Researcher: The Hpt domain-containing protein from Desulfovibrio offers a mostly helical site, where a hydrophobic patch lies among arginines and glutamates. A binder has to cover the nonpolar surface while accommodating charges of both signs. We begin with a nanobody, numbered sequentially along its chain.

Target: MHEPITTAWMEEMTVKRPALVARMFAVFLEEEPKRLEAVRKALADGDAETLRFLAHSLKGASAALGAEILRGHCLALEQAAGSGDLTTAPACLLDLERELDRVFGFMRGHLDRAATA

Starting nanobody: QVQLQESGGGLVQAGGSLRLSCAASGSTSSIIAMGWYRQAPGKEREQVAGISLFGSTYYADSVKGRFTISRDNDTVYLQMNSLKPEDTAVYYCAAEDPEVSAPRGEMDYWGQGTQVTVSS

Backbone model:
């Protein structure tokens, strides 16, 4: 899988529910940078329970959007936090941040094309 | 296509608590946000709290720290603590469905409302 959001999800959802797709992307772009800040703080504070909860929440959002690569990184971070292994969590977060940036760019590109259509 | 059913309203003394529930049924798969609004006698309806599909919350300044919105599947709750007489209003559950209206965050479905009365 190379695309931030799977082609299957995009093809089905943009045909069936184009208004929902646009709104989901707009809400994700507004809300998830704030969740990422909370993730960074929880890791910096060594707060494994909060880190696990936030990773779990982002994993759920990723699944709802067909963002399977991001979902995988969220799962890895969730598992690291759940086992109390905060020494591997920074690497998991780095991977998550990189993929989240790709998802953001994909969503902005979609919204820009929808706005000019 | 979506029905919203509120419950949990009633009469409570100032300082007390109530928990409102709103169950959504029908074609709920396109709902992106749900929330609670209230209308007091002689006033316009105002948003009290909201929760997005991704779990982010909004609160009116007048209720911050006292009210908590949460979601469990298609049911949304409003926990109302430290209630004041000025919280007296009819409370409405509402839901946004972008496929029904423009994708700009307007609420498309509304419940019938539940009365909350806070006595001194």
């Amino acid at each position: 899988m190379h695309e931030p959001i799977t082609t299957a999800w995009m093809e089905e959802m943009t045909v069936k529910r184009p208004a929902l797709v646009a709104r989901m992307f707009a809400v994700f772009l507004e809300e998830e940078p704030k969740r990422l800040e909370a993730v960074r703080k929880a890791l910096a504070d060594g707060d494994a329970e909060t880190l696990r909860f936030l990773a779990h929440s982002l994993k759920g959002a990723s699944a709802a959007l067909g963002a399977e690569i991001l979902r995988g990184h969220c799962l890895a971070l969730e598992q690291a936090a759940g086992s109390g292994d905060l020494t591997t969590a920074p690497a998991c977060l780095l991977d998550l941040e990189r993929e989240l940036d790709r998802v953001f760019g994909f969503m902005r590109g979609h919204l820009d094309r929808a706005a000019t259509a | 296509q979506v029905q919203l059913q509120e419950s949990g309203g009633g009469l409570v003394q100032a300082g007390g608590s109530l928990r409102l529930s709103c169950a959504a049924s029908g074609s709920t798969s396109s709902i992106i946000a749900m929330g609670w609004y209230r209308q007091a006698p002689g006033k316009e309806r105002e948003q009290v709290a909201g929760i997005s599909l991704f779990g982010s919350t909004y609160y009116a300044d007048s209720v911050k720290g006292r009210f908590t919105i949460s979601r469990d599947n298609d049911t949304v709750y409003l926990q109302m603590n430290s209630l004041k007489p000025e919280d007296t209003a009819v409370y409405y559950c509402a839901a946004e469905d972008p496929e029904v209206s423009a994708p700009r965050g307007e609420m498309d479905y509304w419940g019938q409302g539940t009365q909350v009365t806070v006595s001194s």

Modeller: The structures and outcomes here are all computed, so experiments could tell a different story. In the starting model, binder Phe54 in CDR2 rests against target Met24, Val27, Phe28, Ala61 and Leu65, with binder Leu53 also on Met24. Elsewhere, CDR1 and CDR3 cover the target's stretch from Arg17 to Met24, while CDR2 serines meet target Glu31.

Researcher: Every substitution is in the binder, and each trial is compared with the best design so far, the incumbent. What does Glu96 to Trp do in CDR3?

Modeller: It ranks far worse. Glu96 forms a salt bridge with target Arg23, and with tryptophan there the complex has no reliable placement. A bulky neutral ring presumably cannot replace that charge pairing.

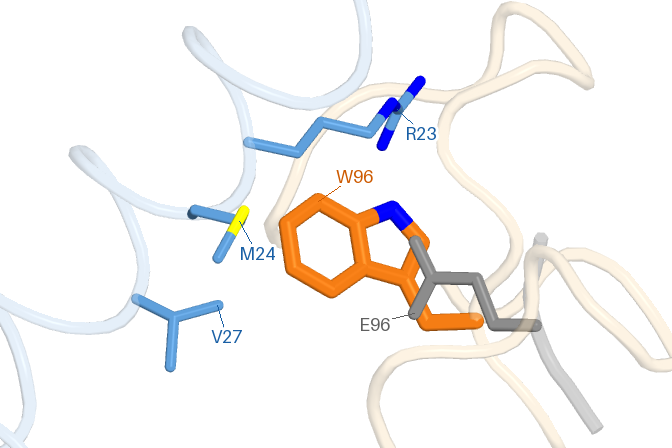
Glu96 to Trp beside target Arg23, Met24 and Val27, with the old side chain gray, the new one orange and target residues blue. Each close-up shows one of several predicted models, with close polar atoms joined by dashes; the text follows the consensus of the predictions, so the two can differ.

Researcher: How about Phe54 to Ile in CDR2, together with Glu99 to Asp in CDR3?

Modeller: The pair is predicted to be severely damaging. Phe54 spans the hydrophobic patch, and its backbone hydrogen-bonds to target Arg35. Glu99 lies against target Arg17 and Ala19 and hydrogen-bonds to the backbone of Ala19 and Leu20. Both replacements are smaller and may fall short, but the variant's pose is uncertain and the blame cannot be divided.

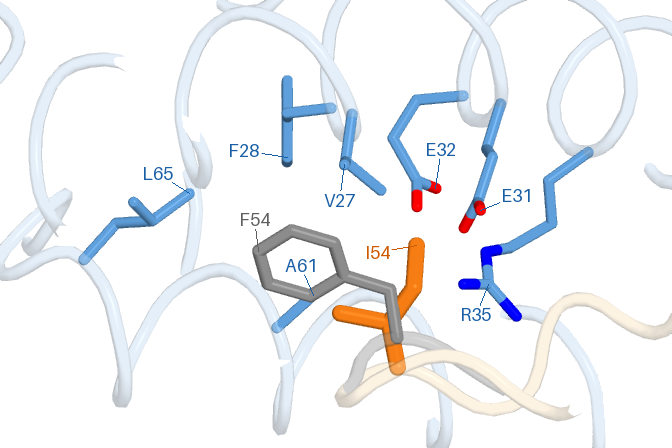
Phe54 to Ile, overlaid on the earlier pose, near target Val27, Phe28, Ala61 and Leu65.

Researcher: And Ile32 to Phe in CDR1, with Pro98 to Gln in CDR3?

Modeller: That design ranks much lower and finds no dependable pose. Ile32 nestles against target Leu20, Arg23 and Met24, and Pro98 against Ala19, Leu20 and Arg23. A larger ring could crowd this shared surface, or a flexible polar chain could fit it poorly.

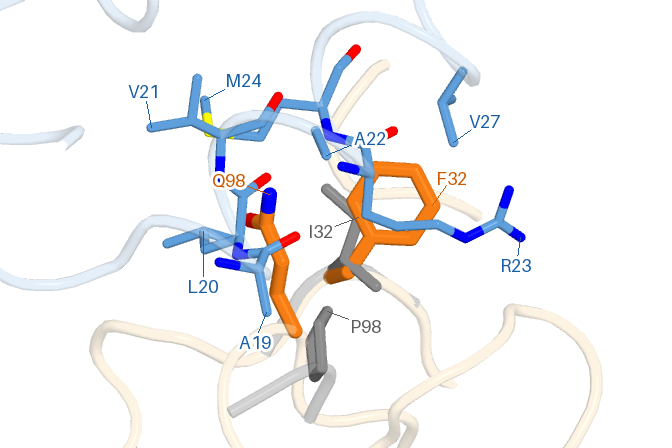
Ile32 to Phe and Pro98 to Gln, overlaid on the earlier pose, by target Ala19, Leu20, Arg23 and Met24.

Researcher: What happens with Ser30 to Ile and Ile32 to Glu, both in CDR1?

Modeller: This variant is predicted to bind far worse. Ser30 only grazes target Arg17 and Leu20, while the change at 32 puts a charge where isoleucine covers Leu20 and Met24. Burying a carboxylate is usually costly, but with two changes and no trustworthy pose, that is only a possible cause.

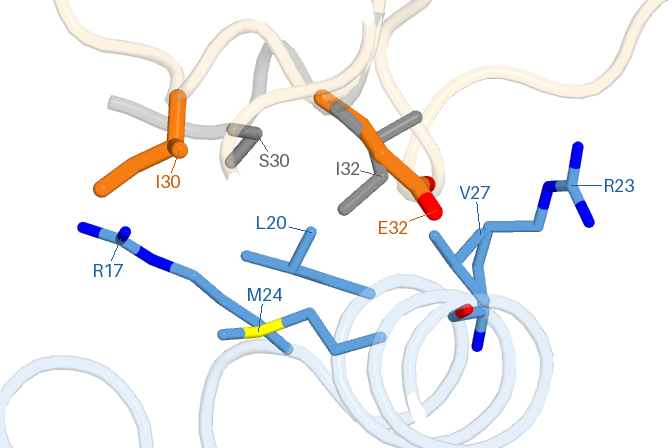
Ser30 to Ile and Ile32 to Glu, overlaid on the earlier pose, near target Arg17, Leu20 and Met24.

Researcher: Take Ser52 to Arg in CDR2, with Ala102 to Pro in CDR3.

Modeller: This ranks better, and both substitutions enter the incumbent. Ser52 hydrogen-bonds to target Glu31, whereas arginine forms salt bridges with Glu30 and Glu31 and leans on Val27, though it approaches the like charge of target Arg23. Neither alanine nor proline at 102 keeps a steady target contact. The salt bridges may help, or proline may stiffen the loop; this trial cannot separate them.

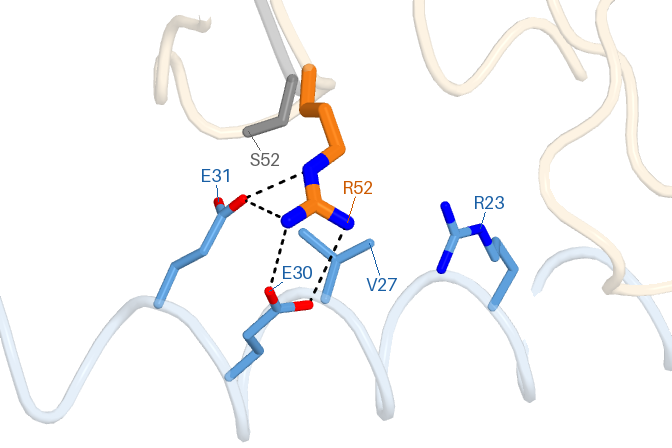
Ser52 to Arg among target Arg23, Val27, Glu30 and Glu31.

Researcher: What about Ser30 to Arg by itself?

Modeller: It ranks far lower. The serine makes only glancing contact with target Arg17 and Leu20, yet arginine leaves the docking unresolved. So little contact does not explain the loss, though this spot beside Arg17 may need a small polar residue.

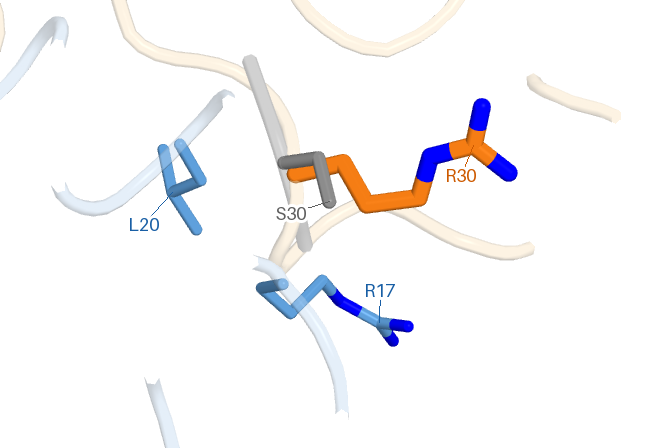
Ser30 to Arg near target Arg17 and Leu20.

Researcher: How does Glu99 to Ser fare?

Modeller: It is predicted to be highly damaging, and no convincing pose emerges. Glutamate reaches the backbone of target Ala19 and Leu20 at the start of a helix, where exposed amide groups welcome a carboxylate. Serine probably lacks the reach to cap that helix.

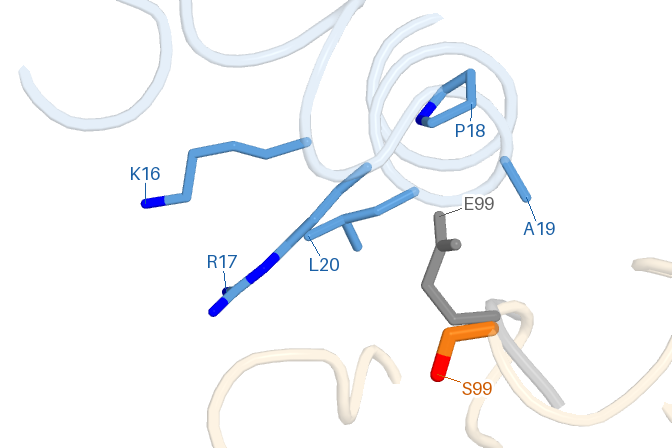
Glu99 to Ser, overlaid on the earlier pose, by target Arg17, Ala19 and Leu20.

Researcher: Suppose CDR2 takes Arg52 to Ser along with Ser56 to Gly.

Modeller: The combination ranks higher and becomes the incumbent, keeping Pro102. Position 52 gives up its salt bridges for the original hydrogen bond to target Glu31, and no longer brings a positive charge near Arg23. Ser56 touches and hydrogen-bonds to Glu31, while glycine bonds to it through the backbone. Relieved repulsion or a closer-fitting turn could explain the gain, but neither change is isolated.

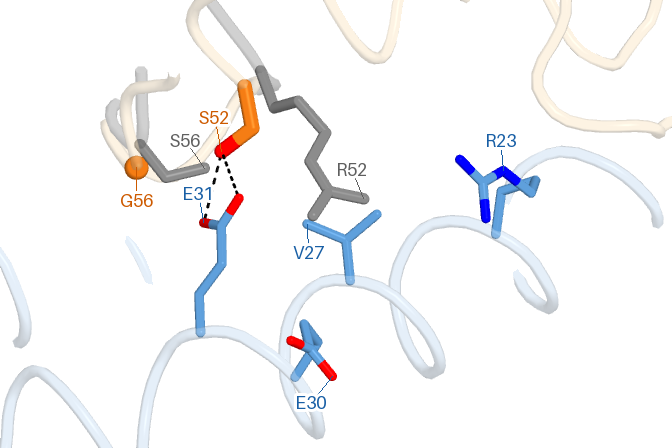
Arg52 to Ser and Ser56 to Gly near target Arg23, Val27, Glu30 and Glu31.

Researcher: What comes of Pro98 to Val?

Modeller: Predicted binding is much worse. Proline fits against target Ala19, Leu20 and Arg23, while valine, though similarly small and nonpolar, yields no reliable complex. I infer that the ring's shape or its restraint on the backbone matters.

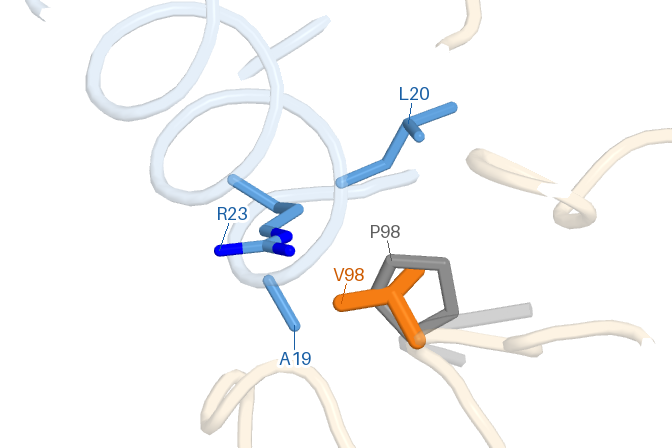
Pro98 to Val against target Ala19, Leu20 and Arg23.

Researcher: And Glu96 to Tyr?

Modeller: That ranks far worse, with the nanobody's position left in doubt. Tyrosine can hydrogen-bond, but it offers target Arg23 no negative charge, which seems to be what this position needs.

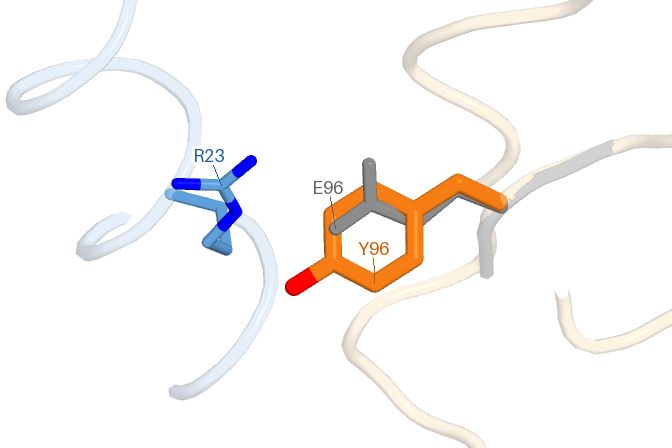
Glu96 to Tyr, overlaid on the earlier pose, beside target Arg23.

Researcher: Consider Ser30 to Gly with Ser52 to Lys.

Modeller: Together they are predicted to be very damaging. In this incumbent, Ser30 hydrogen-bonds to target Arg17 and Ser52 to Glu31. Both hydroxyls go, and no clear pose remains. Since arginine at 52 appears in an earlier incumbent, positive charge there is not a sufficient explanation.

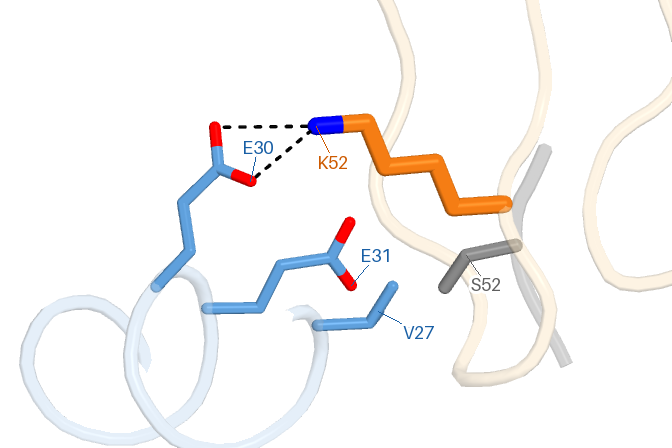
Ser52 to Lys near target Val27, Glu30 and Glu31.

Researcher: Where does Glu96 to Lys land?

Modeller: It ranks much lower and lacks a credible pose. The salt-bridge partner of target Arg23 becomes a like charge. With tryptophan and tyrosine also faring poorly, the common thread appears to be loss of the carboxylate.

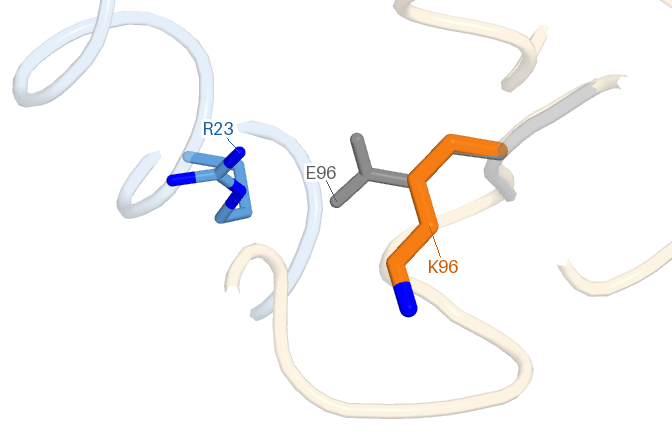
Glu96 to Lys, overlaid on the earlier pose, facing target Arg23.

Researcher: What does Pro103 to Arg do in CDR3?

Modeller: It is predicted to be advantageous and joins the incumbent. Proline rests on target Arg23, which the new arginine hardly reaches. The added contacts come from its neighbour, binder Arg104, which now forms a salt bridge with target Glu30 and lies against Arg23 despite their like charges. Removing proline may let the loop bring Arg104 into place.

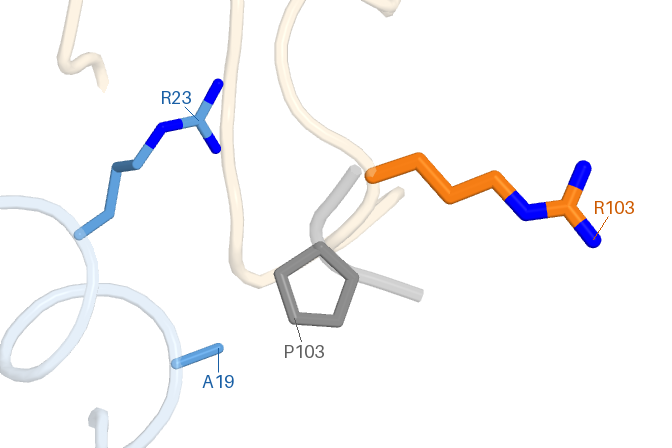
Pro103 to Arg near target Ala19 and Arg23.

Researcher: How about Pro98 to Ile together with Arg104 to Lys?

Modeller: This variant is predicted to bind far worse and has no settled pose. It loses the proline ring on target Ala19, Leu20 and Arg23, and changes the group that pairs with Glu30. Given the valine result, losing Pro98 could be enough, so lysine's own effect is unknown.

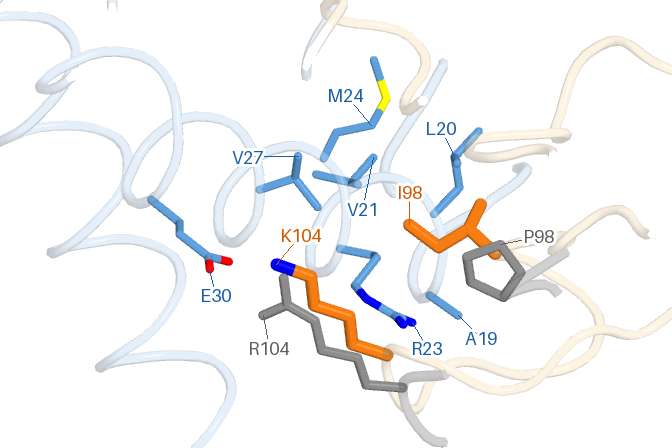
Pro98 to Ile and Arg104 to Lys, overlaid on the earlier pose, by target Ala19, Leu20, Arg23 and Glu30.

Researcher: And Gly56 to Leu with Arg104 to Glu?

Modeller: Those rank far lower, with no dependable docking. Leucine adds bulk where the glycine backbone meets target Glu31. Glutamate at 104 might suit target Arg23, but it would repel Glu30, the arginine's salt-bridge partner. Either change could be responsible.

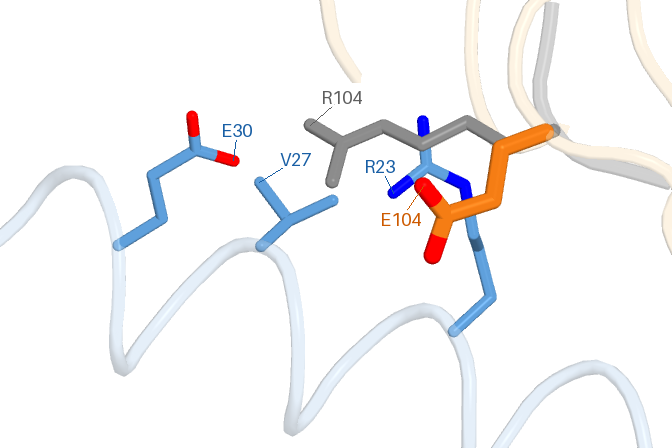
Arg104 to Glu near target Arg23, Val27 and Glu30.

Researcher: What of Ser52 to Asn combined with Glu99 to Asp?

Modeller: The design ranks much worse, although it does have a readable pose. Asn52 keeps the hydrogen bond to target Glu31 and adds packing on Val27 and Glu31. Asp99 gains a salt bridge with target Arg17 but gives up glutamate's packing and its bonds to the Ala19 and Leu20 backbone. Binder Ile32 also leaves target Leu20, and binder Gly56 loses its bond to Glu31. A shorter side chain failing to cap the helix would fit the serine result, though Asn52 may contribute.

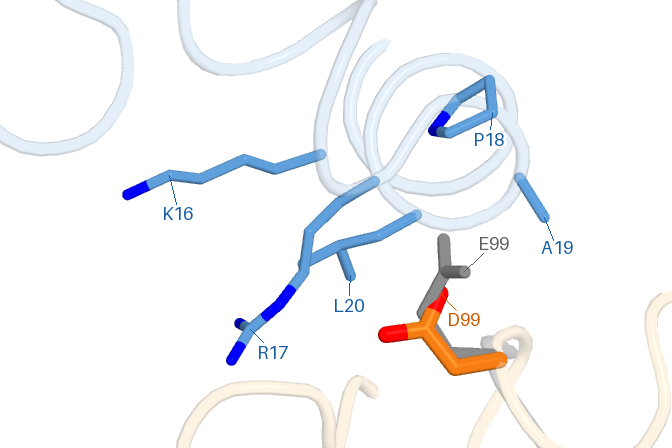
Glu99 to Asp by target Arg17, Ala19 and Leu20.

Researcher: How does Arg103 to Gln compare?

Modeller: It is predicted to be tolerated, ranking about the same, and the incumbent keeps arginine. Both side chains merely brush target Arg23. This suggests that the earlier gain owes more to removing proline than to adding a charge.

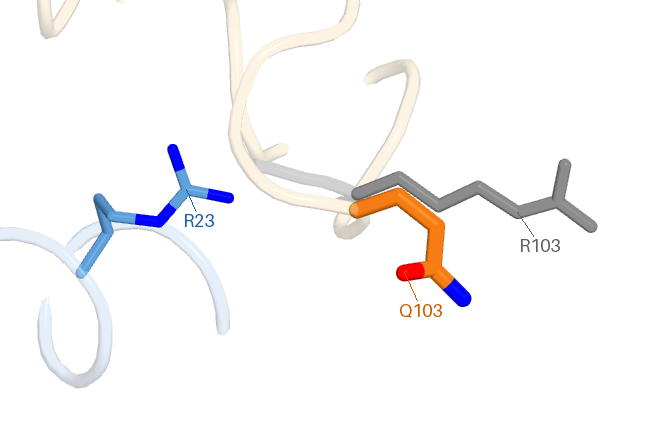
Arg103 to Gln beside target Arg23.

Researcher: Which design comes out best overall?

Modeller: The one carrying Ser56 to Gly, Ala102 to Pro and Pro103 to Arg, with serine restored at 52. It ranks far better than the start, and its modelled interface is confident.

Final nanobody: QVQLQESGGGLVQAGGSLRLSCAASGSTSSIIAMGWYRQAPGKEREQVAGISLFGGTYYADSVKGRFTISRDNDTVYLQMNSLKPEDTAVYYCAAEDPEVSPRRGEMDYWGQGTQVTVSS

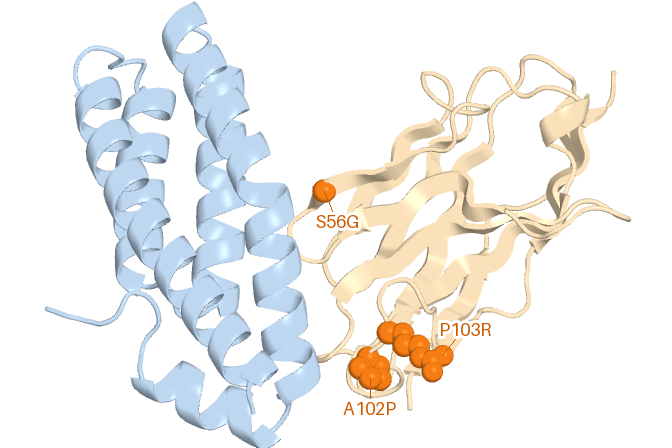
The final complex, with the target pale blue, the binder pale orange and side chains that differ from the start as orange spheres.

Researcher: What does this target want from a binder?

Modeller: The predictions favor nonpolar cover for the patch, from binder Ile32, Leu53 and Phe54, though none of these is tested alone. The clearest requirements are in CDR3: a carboxylate at 96 for target Arg23, proline at 98 against Ala19 and Leu20, and a glutamate at 99 long enough to reach their backbone.

Around the rim, the favored design has Ser29 and Ser30 near target Arg17, small Ser52 and Gly56 bonding to target Glu31, and Arg104 pairing with target Glu30. Position 103 does better with arginine or glutamine than with proline, while the separate value of Pro102 is unresolved.

The predictions argue against aromatic or positive residues at 96, replacing Pro98, shortening Glu99 and putting arginine at 30. They also caution against trading a close fit and backbone hydrogen bonds for an extra salt bridge.